Side-chain substitutions in a minibinder against a rhodanese domain-containing protein

The target is a rhodanese domain-containing protein from Opitutaceae bacterium TSB47.

Target sequence: MTFAFFFAVSLGVNQFRGAPMSVLGGKTHVDKDHGKNEGMPENWKYCNLSDMDSFKATGDLLIIDARPGLFYKYGHIPGAISLPAQTNELGRETGKVLSGVPGNRTIVIYCADAQCENAETVAGQVSRHGYGNIYIFSGGWSEWTETGRPVEK

Starting binder sequence: SLIEMIREMLEKVEEVEEIVEELMEAGEDEDELREVQNELEDMRKFAIKQLRKLIKAGGDESALTEIQIEVIYELRKDLKKMRKKYKKRQ

Computed backbone of the complex, before any changes:
């Protein structure tokens, strides 16, 4: 029985078609026009560098670094908590990071750059834990460091 | 050169991976050693990515940012520590 192994992978990307949202299109986010009140949509927005400044000014901000944990050690956005997208048992580890975090907390997630999908993976887990104020910093670590912003080790 | 340094690092990653595999086969602390294997794989992926950029640029080190270069030096240092630590346990 040597069938079905070859072709399943590439079809998974088709579910992004026709997303009815005002956010940036394409591979990295989904926004649903949810008329139902029961479901938690897997929903996040994208933010830029100036949005990061506004978030820091307005109150409690939780920043999550979705890069591999080794790179967090070498430098991260000040105040960021490490939660790599490749973490074993990511759902459980997401719950640990979010322990005691109010459900309305602004949560920003980033990874290496605009082409990295790790931030979306983590954002999906955060959304499944009941958080609704989720942003992905789309420029990621690359933009942060290339614009000379402060780095924490 | 930076290319030569990265190639030496990749050889060292492979060496440490072999040491860790032998320790795991001997029944050493599997949770710790599995974490080390994951770190070694992350080091390899990063190193190969930077090596490809440098080769594509004909060895021009400006193909990497200062932060990427700093990470290479930090990886090299951590890899030395790992080798020393796990070779001693072998």
């Amino acid at each position: 029985m040597t069938f079905a192994f070859f072709f399943a992978v590439s079809l998974g990307v088709n579910q992004f078609r026709g997303a009815p949202m005002s956010v940036l299109g394409g591979k990295t986010h989904v926004d649903k026009d949810h008329g139902k009140n029961e479901g938690m949509p897997e929903n996040w927005k994208y933010c830029n560098l100036s949005d990061m400044d506004s978030f820091k000014a307005t109150g409690d901000l939780l920043i999550i670094d979705a890069r591999p944990g080794l790179f967090y050690k070498y430098g991260h956005i000040p105040g960021a908590i490490s939660l790599p997208a490749q973490t074993n048992e990511l759902g459980r580890e997401t719950g640990k990071v979010l322990s005691g975090v109010p459900g309305n907390r602004t949560i920003v997630i980033y990874c290496a750059d605009a082409q990295c999908e790790n931030a979306e993976t983590v954002a999906g887990q955060v959304s499944r834990h009941g958080y609704g104020n989720i942003y992905i910093f789309s420029g990621g670590w690359s933009e942060w460091t290339e614009t000379g912003r402060p780095v924490e080790k | 050169s930076l290319i030569e340094m990265i190639r030496e690092m990749l050889e060292k990653v492979e060496e440490v991976e072999e040491i860790v595999e032998e320790l795991m086969e001997a029944g050493e602390d599997e949770d710790e050693l599995r974490e080390v294997q994951n770190e070694l794989e992350d080091m390899r992926k990063f190193a190969i990515k930077q090596l490809r950029k440098l080769i594509k640029a004909g060895g021009d080190e400006s193909a990497l940012t200062e932060i990427q270069i700093e990470v290479i030096y930090e990886l090299r240092k951590d890899l030395k520590k790992m080798r020393k630590k796990y070779k001693k346990r072998q």

Every structure and binding outcome described here is a computational prediction rather than a measurement.

The first mutant, L75Y, can be called a loss for predicted binding. In the parent, here the starting design, L75 on helix 3 packs against target L70 and Y74. With tyrosine the complex cannot be modelled confidently, suggesting that a large ring fits this hydrophobic patch poorly.

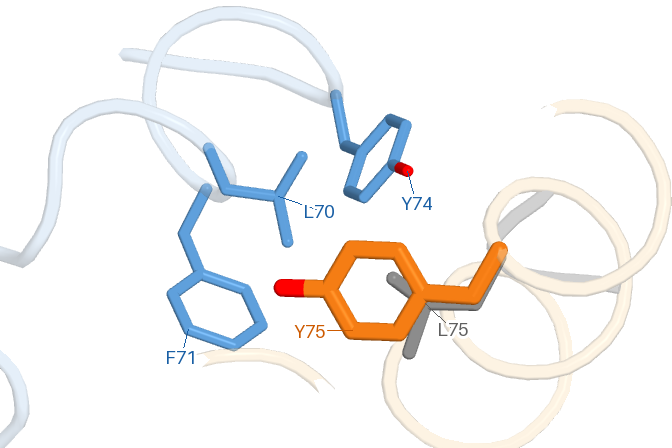
L75Y overlaid on the parent's pose near target L70, F71 and Y74, with the old side chain gray, the new one orange and target residues blue. Throughout, dashed lines are the polar contacts of just the one model drawn; the text follows the consensus of the predictions, so the two can differ.

The effect of D78M is to lower predicted affinity. Binder D78, on helix 3, forms a salt bridge with target K73 and both hydrogen-bonds to and rests against target Y74. Methionine cannot reproduce these polar interactions, which may be why the mutant has no reliable placement.

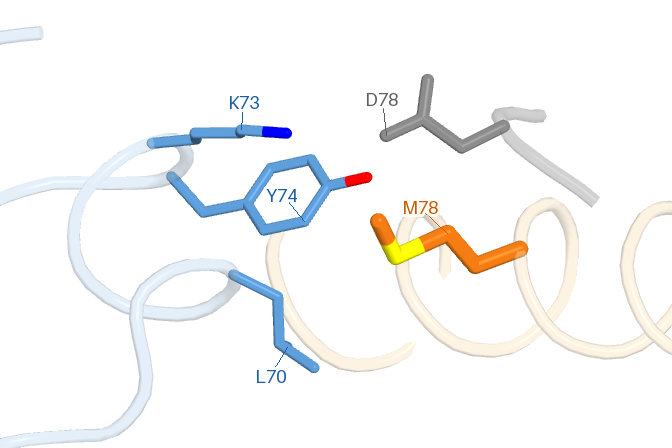
D78M beside target L70, K73 and Y74.

D78G appears to hurt binding in the model. Glycine removes the side chain that engages target K73 and Y74, and also tends to destabilize helices. The pose is again uncertain, and the loss common to both substitutions is the carboxylate.

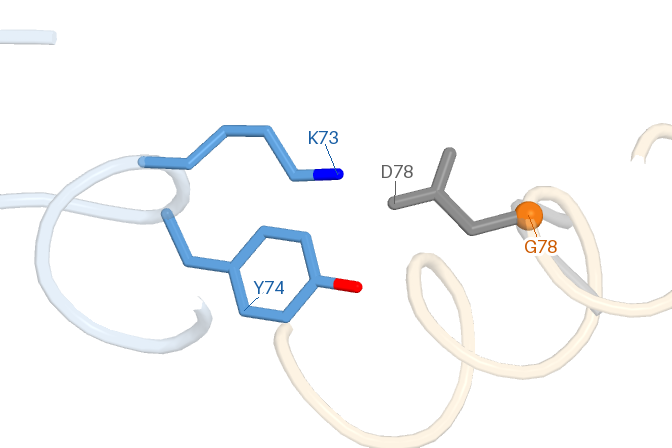
D78G overlaid on the parent's pose near target K73 and Y74.

With L75W in place, the binder is predicted to underperform the parent. Tryptophan is far bulkier than the leucine lying against target L70 and Y74, and no dependable binding mode emerges. Crowding is a plausible cause.

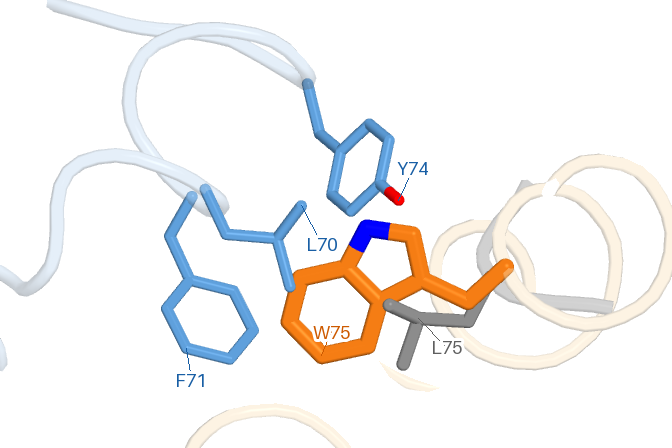
L75W overlaid on the parent's pose near target L70, F71 and Y74.

For the E74W mutant, computed binding is weaker than the parent's. Binder E74, on helix 3, leans on the ring of target Y74. An indole might in principle stack there, but the predicted arrangement is unreliable, perhaps because there is too little room.

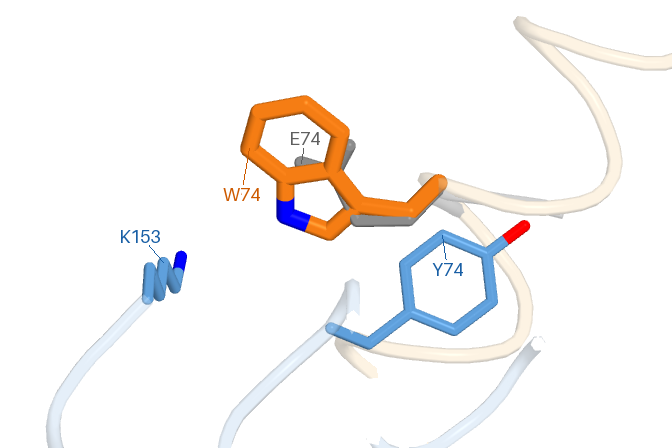
E74W overlaid on the parent's pose near target Y74 and K153.

Predicted binding worsens with V71W. Binder V71, also on helix 3, contacts target F71 and Y74. The mutant cannot be placed with confidence, possibly because a broad, rigid ring cannot settle between these aromatic residues.

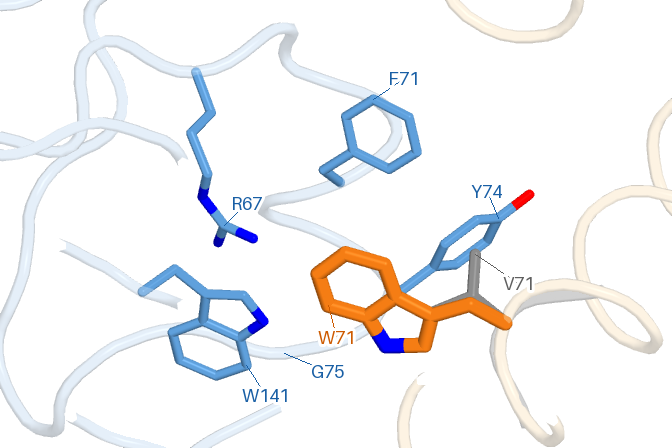
V71W among target R67, F71, Y74, G75 and W141.

L75F counts as a loss for predicted binding. Phenylalanine keeps the hydrophobic character of leucine, yet the packing on target L70 and Y74 gives way to an uncertain pose. Since tyrosine and tryptophan fare likewise, ring shape or bulk is a likelier problem than polarity.

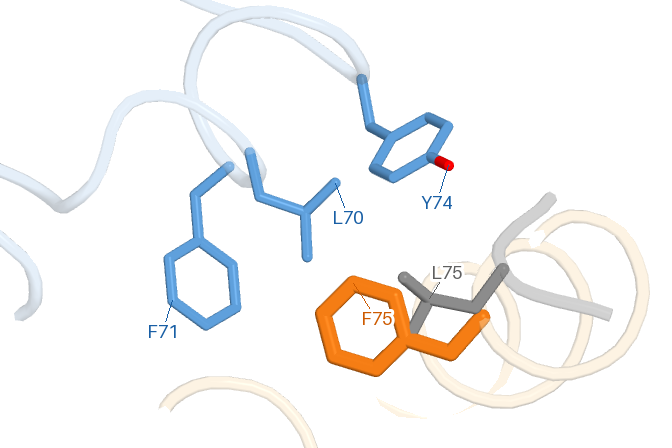
L75F beside target L70, F71 and Y74.

What E74N does is raise predicted affinity, and this mutant becomes the parent. Asparagine retains the contact with target Y74, while the binder shifts and brings its E39 against target L70. A shorter, uncharged side chain may allow the helices to seat better, consistent with the loss seen for tryptophan.

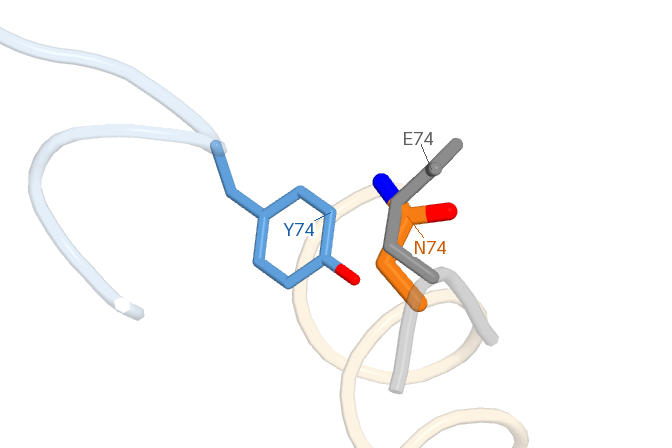
E74N next to target Y74.

E39F seems to impair modelled binding. Binder E39, on helix 2, has just gained its contact with target L70, and phenylalanine would seem a natural partner for leucine. The mutant nevertheless lacks a trustworthy pose, a result the contacts do not explain.

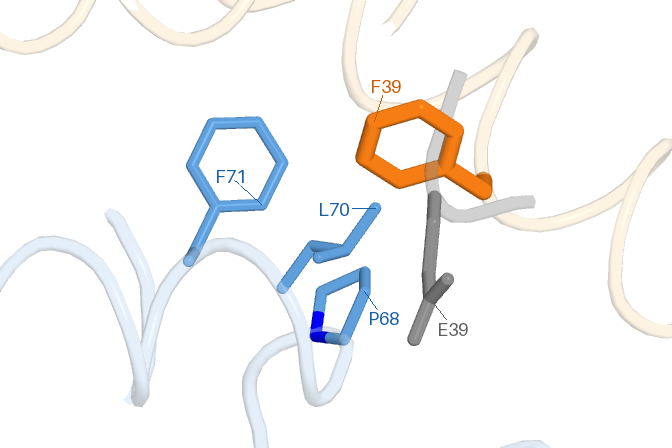
E39F near target P68, L70 and F71.

Carrying K49D, the binder falls below the parent in predicted binding. In the parent, K49 on helix 2 forms a salt bridge with target D113 and a hydrogen bond with target S142. Aspartate holds no stable contact, the binder moves, and its E39 leaves target L70. Reversing the charge probably turns attraction to D113 into repulsion.

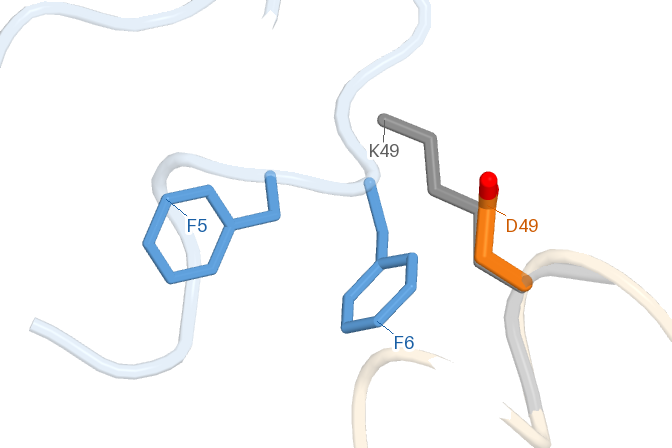
K49D with the parent overlaid on the mutant's pose, showing target F5 and F6.

The computed binding of the D31F mutant is about on par with the parent's. Binder D31, on helix 2, only grazes target N88, whereas phenylalanine packs against it; a backbone hydrogen bond also appears between binder N74 and target Y74. A polar loop residue presumably offers a ring little reward, and the substitution is not kept.

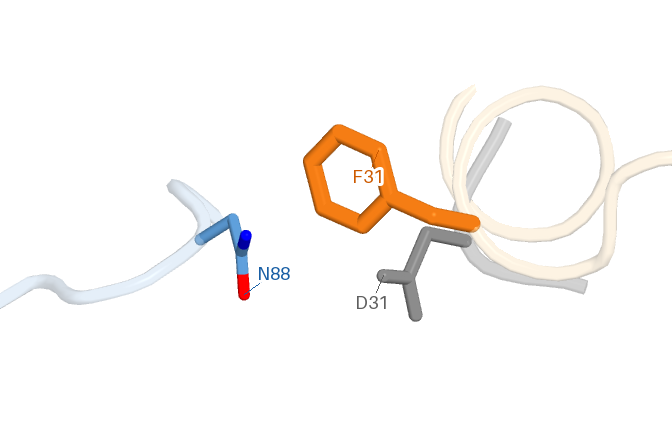
D31F next to target N88.

Predicted binding declines with E70M. Binder E70, on helix 3, pairs with target K153 in a salt bridge, and methionine finds no lasting contact in its place. The charge therefore appears to be what this position contributes.

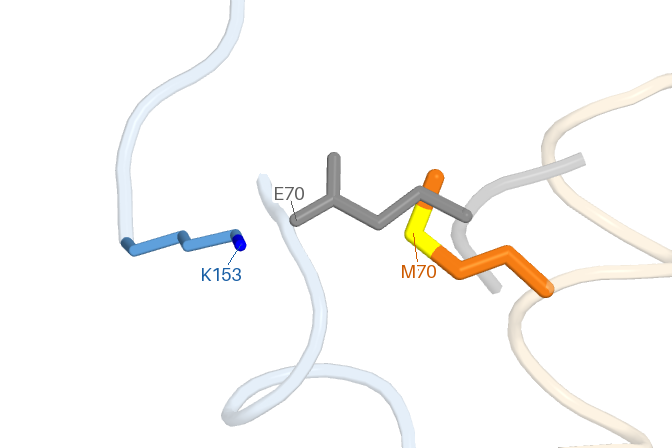
E70M near target K153.

M43Y must be judged a large loss for predicted binding. Binder M43, on helix 2, lies against target L70, and tyrosine leaves the complex without a credible pose. Methionine can probably mould itself to this surface in a way that a rigid ring cannot.

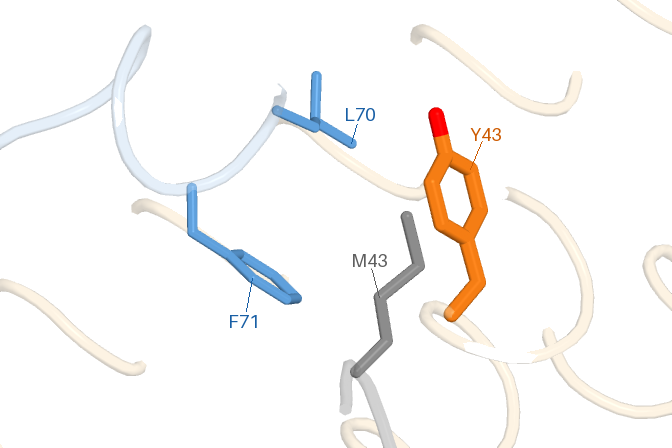
M43Y beside target L70 and F71.

I67M leaves predicted affinity essentially unchanged. In the parent, I67 on helix 3 touches target T145 and V151. Methionine keeps only T145, while the pose shifts and binder N74 gains a backbone hydrogen bond to target Y74. These changes may offset each other, and isoleucine is retained.

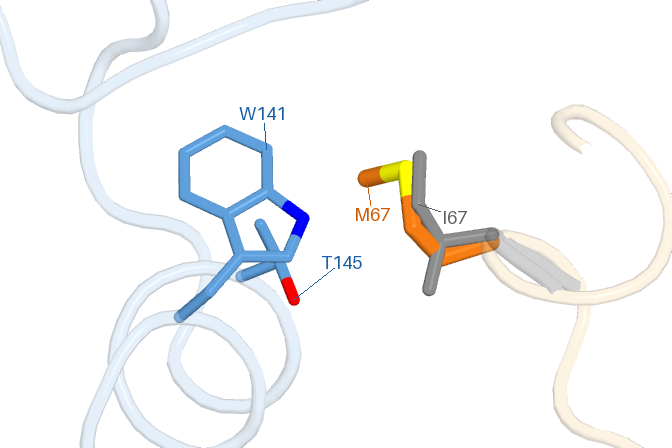
I67M with the parent overlaid on the mutant's pose, showing target W141 and T145.

V71M appears to help modelled binding greatly, and it joins E74N in the parent. In the shifted pose that follows E74N, binder V71 scarcely reaches target Y74, whereas methionine packs against target F71, Y74 and W141. Binder D78 also gains a contact with target L70, although binder E39 loses its own. A long, flexible side chain seems to fill this aromatic pocket, which valine underfills and which tryptophan, tried in the starting design, may be too wide to enter.

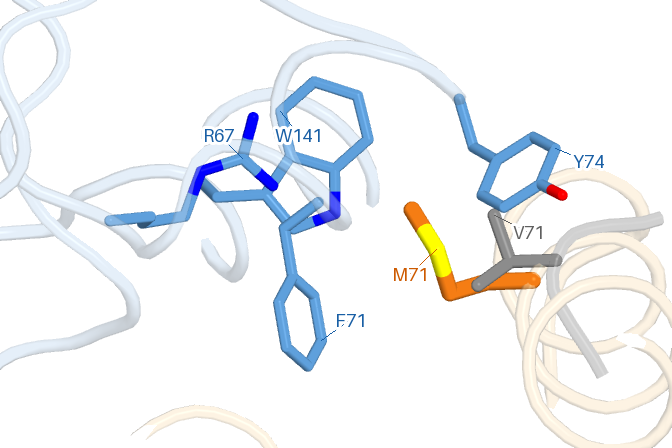
V71M among target R67, F71, Y74 and W141.

With D42F in place, the binder is predicted to outperform the parent, and the substitution is kept. Binder D42, on helix 2, touches target P68 and F71. Phenylalanine preserves these contacts and extends to target R67, C111, A112, C116 and N118. Binder E39 returns to target L70, while binder M71 loses contact with target F71. The ring probably helps by occupying a partly nonpolar recess that a short, charged aspartate cannot fill.

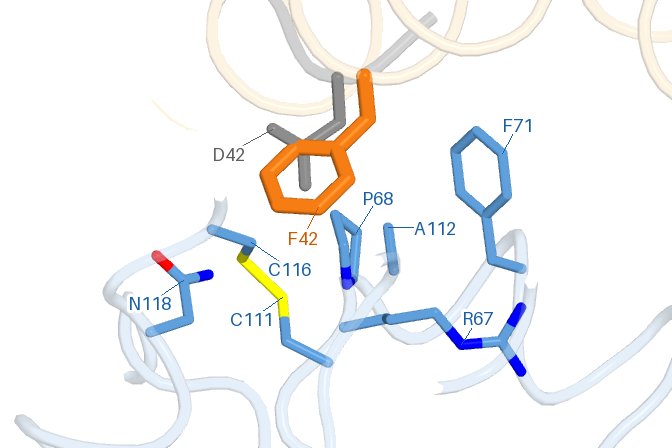
D42F among target R67, P68, F71, C111, A112, C116 and N118.

The best design overall thus combines E74N, V71M and D42F. Its interface is modelled with confidence, and its predicted binding is far better than that of the starting design.

Final binder sequence: SLIEMIREMLEKVEEVEEIVEELMEAGEDEDELREVQNELEFMRKFAIKQLRKLIKAGGDESALTEIQIEMIYNLRKDLKKMRKKYKKRQ

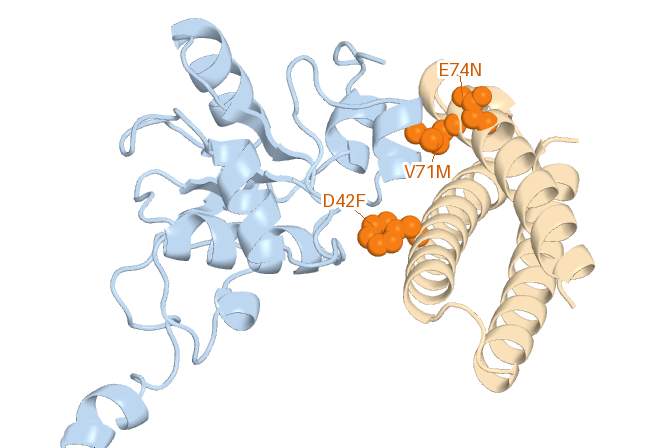
The final complex, with the target pale blue, the binder pale orange and the side chains that differ from the start as orange spheres.

Taken together, the predictions favor a binder that covers target L70, F71, Y74 and W141 with aliphatic side chains: methionine at binder positions 43 and 71, leucine at 75, and isoleucine or methionine at 67, toward target T145. They favor phenylalanine at binder position 42, reaching toward target C111, A112 and C116, and a small, neutral asparagine at 74, against target Y74.

Around this core, the predictions favor keeping the polar partners: binder K49 for target D113, binder E70 for target K153, and binder D78 for its hydrogen bond to target Y74. Binder K53 also pairs with target E146, though that position is untested. The changes to avoid are removing or reversing the charges at binder positions 49, 70 and 78, and introducing the aromatic residues tried at 39, 43, 71, 74 and 75. A ring is predicted to help only where the target appears to offer a recess for it.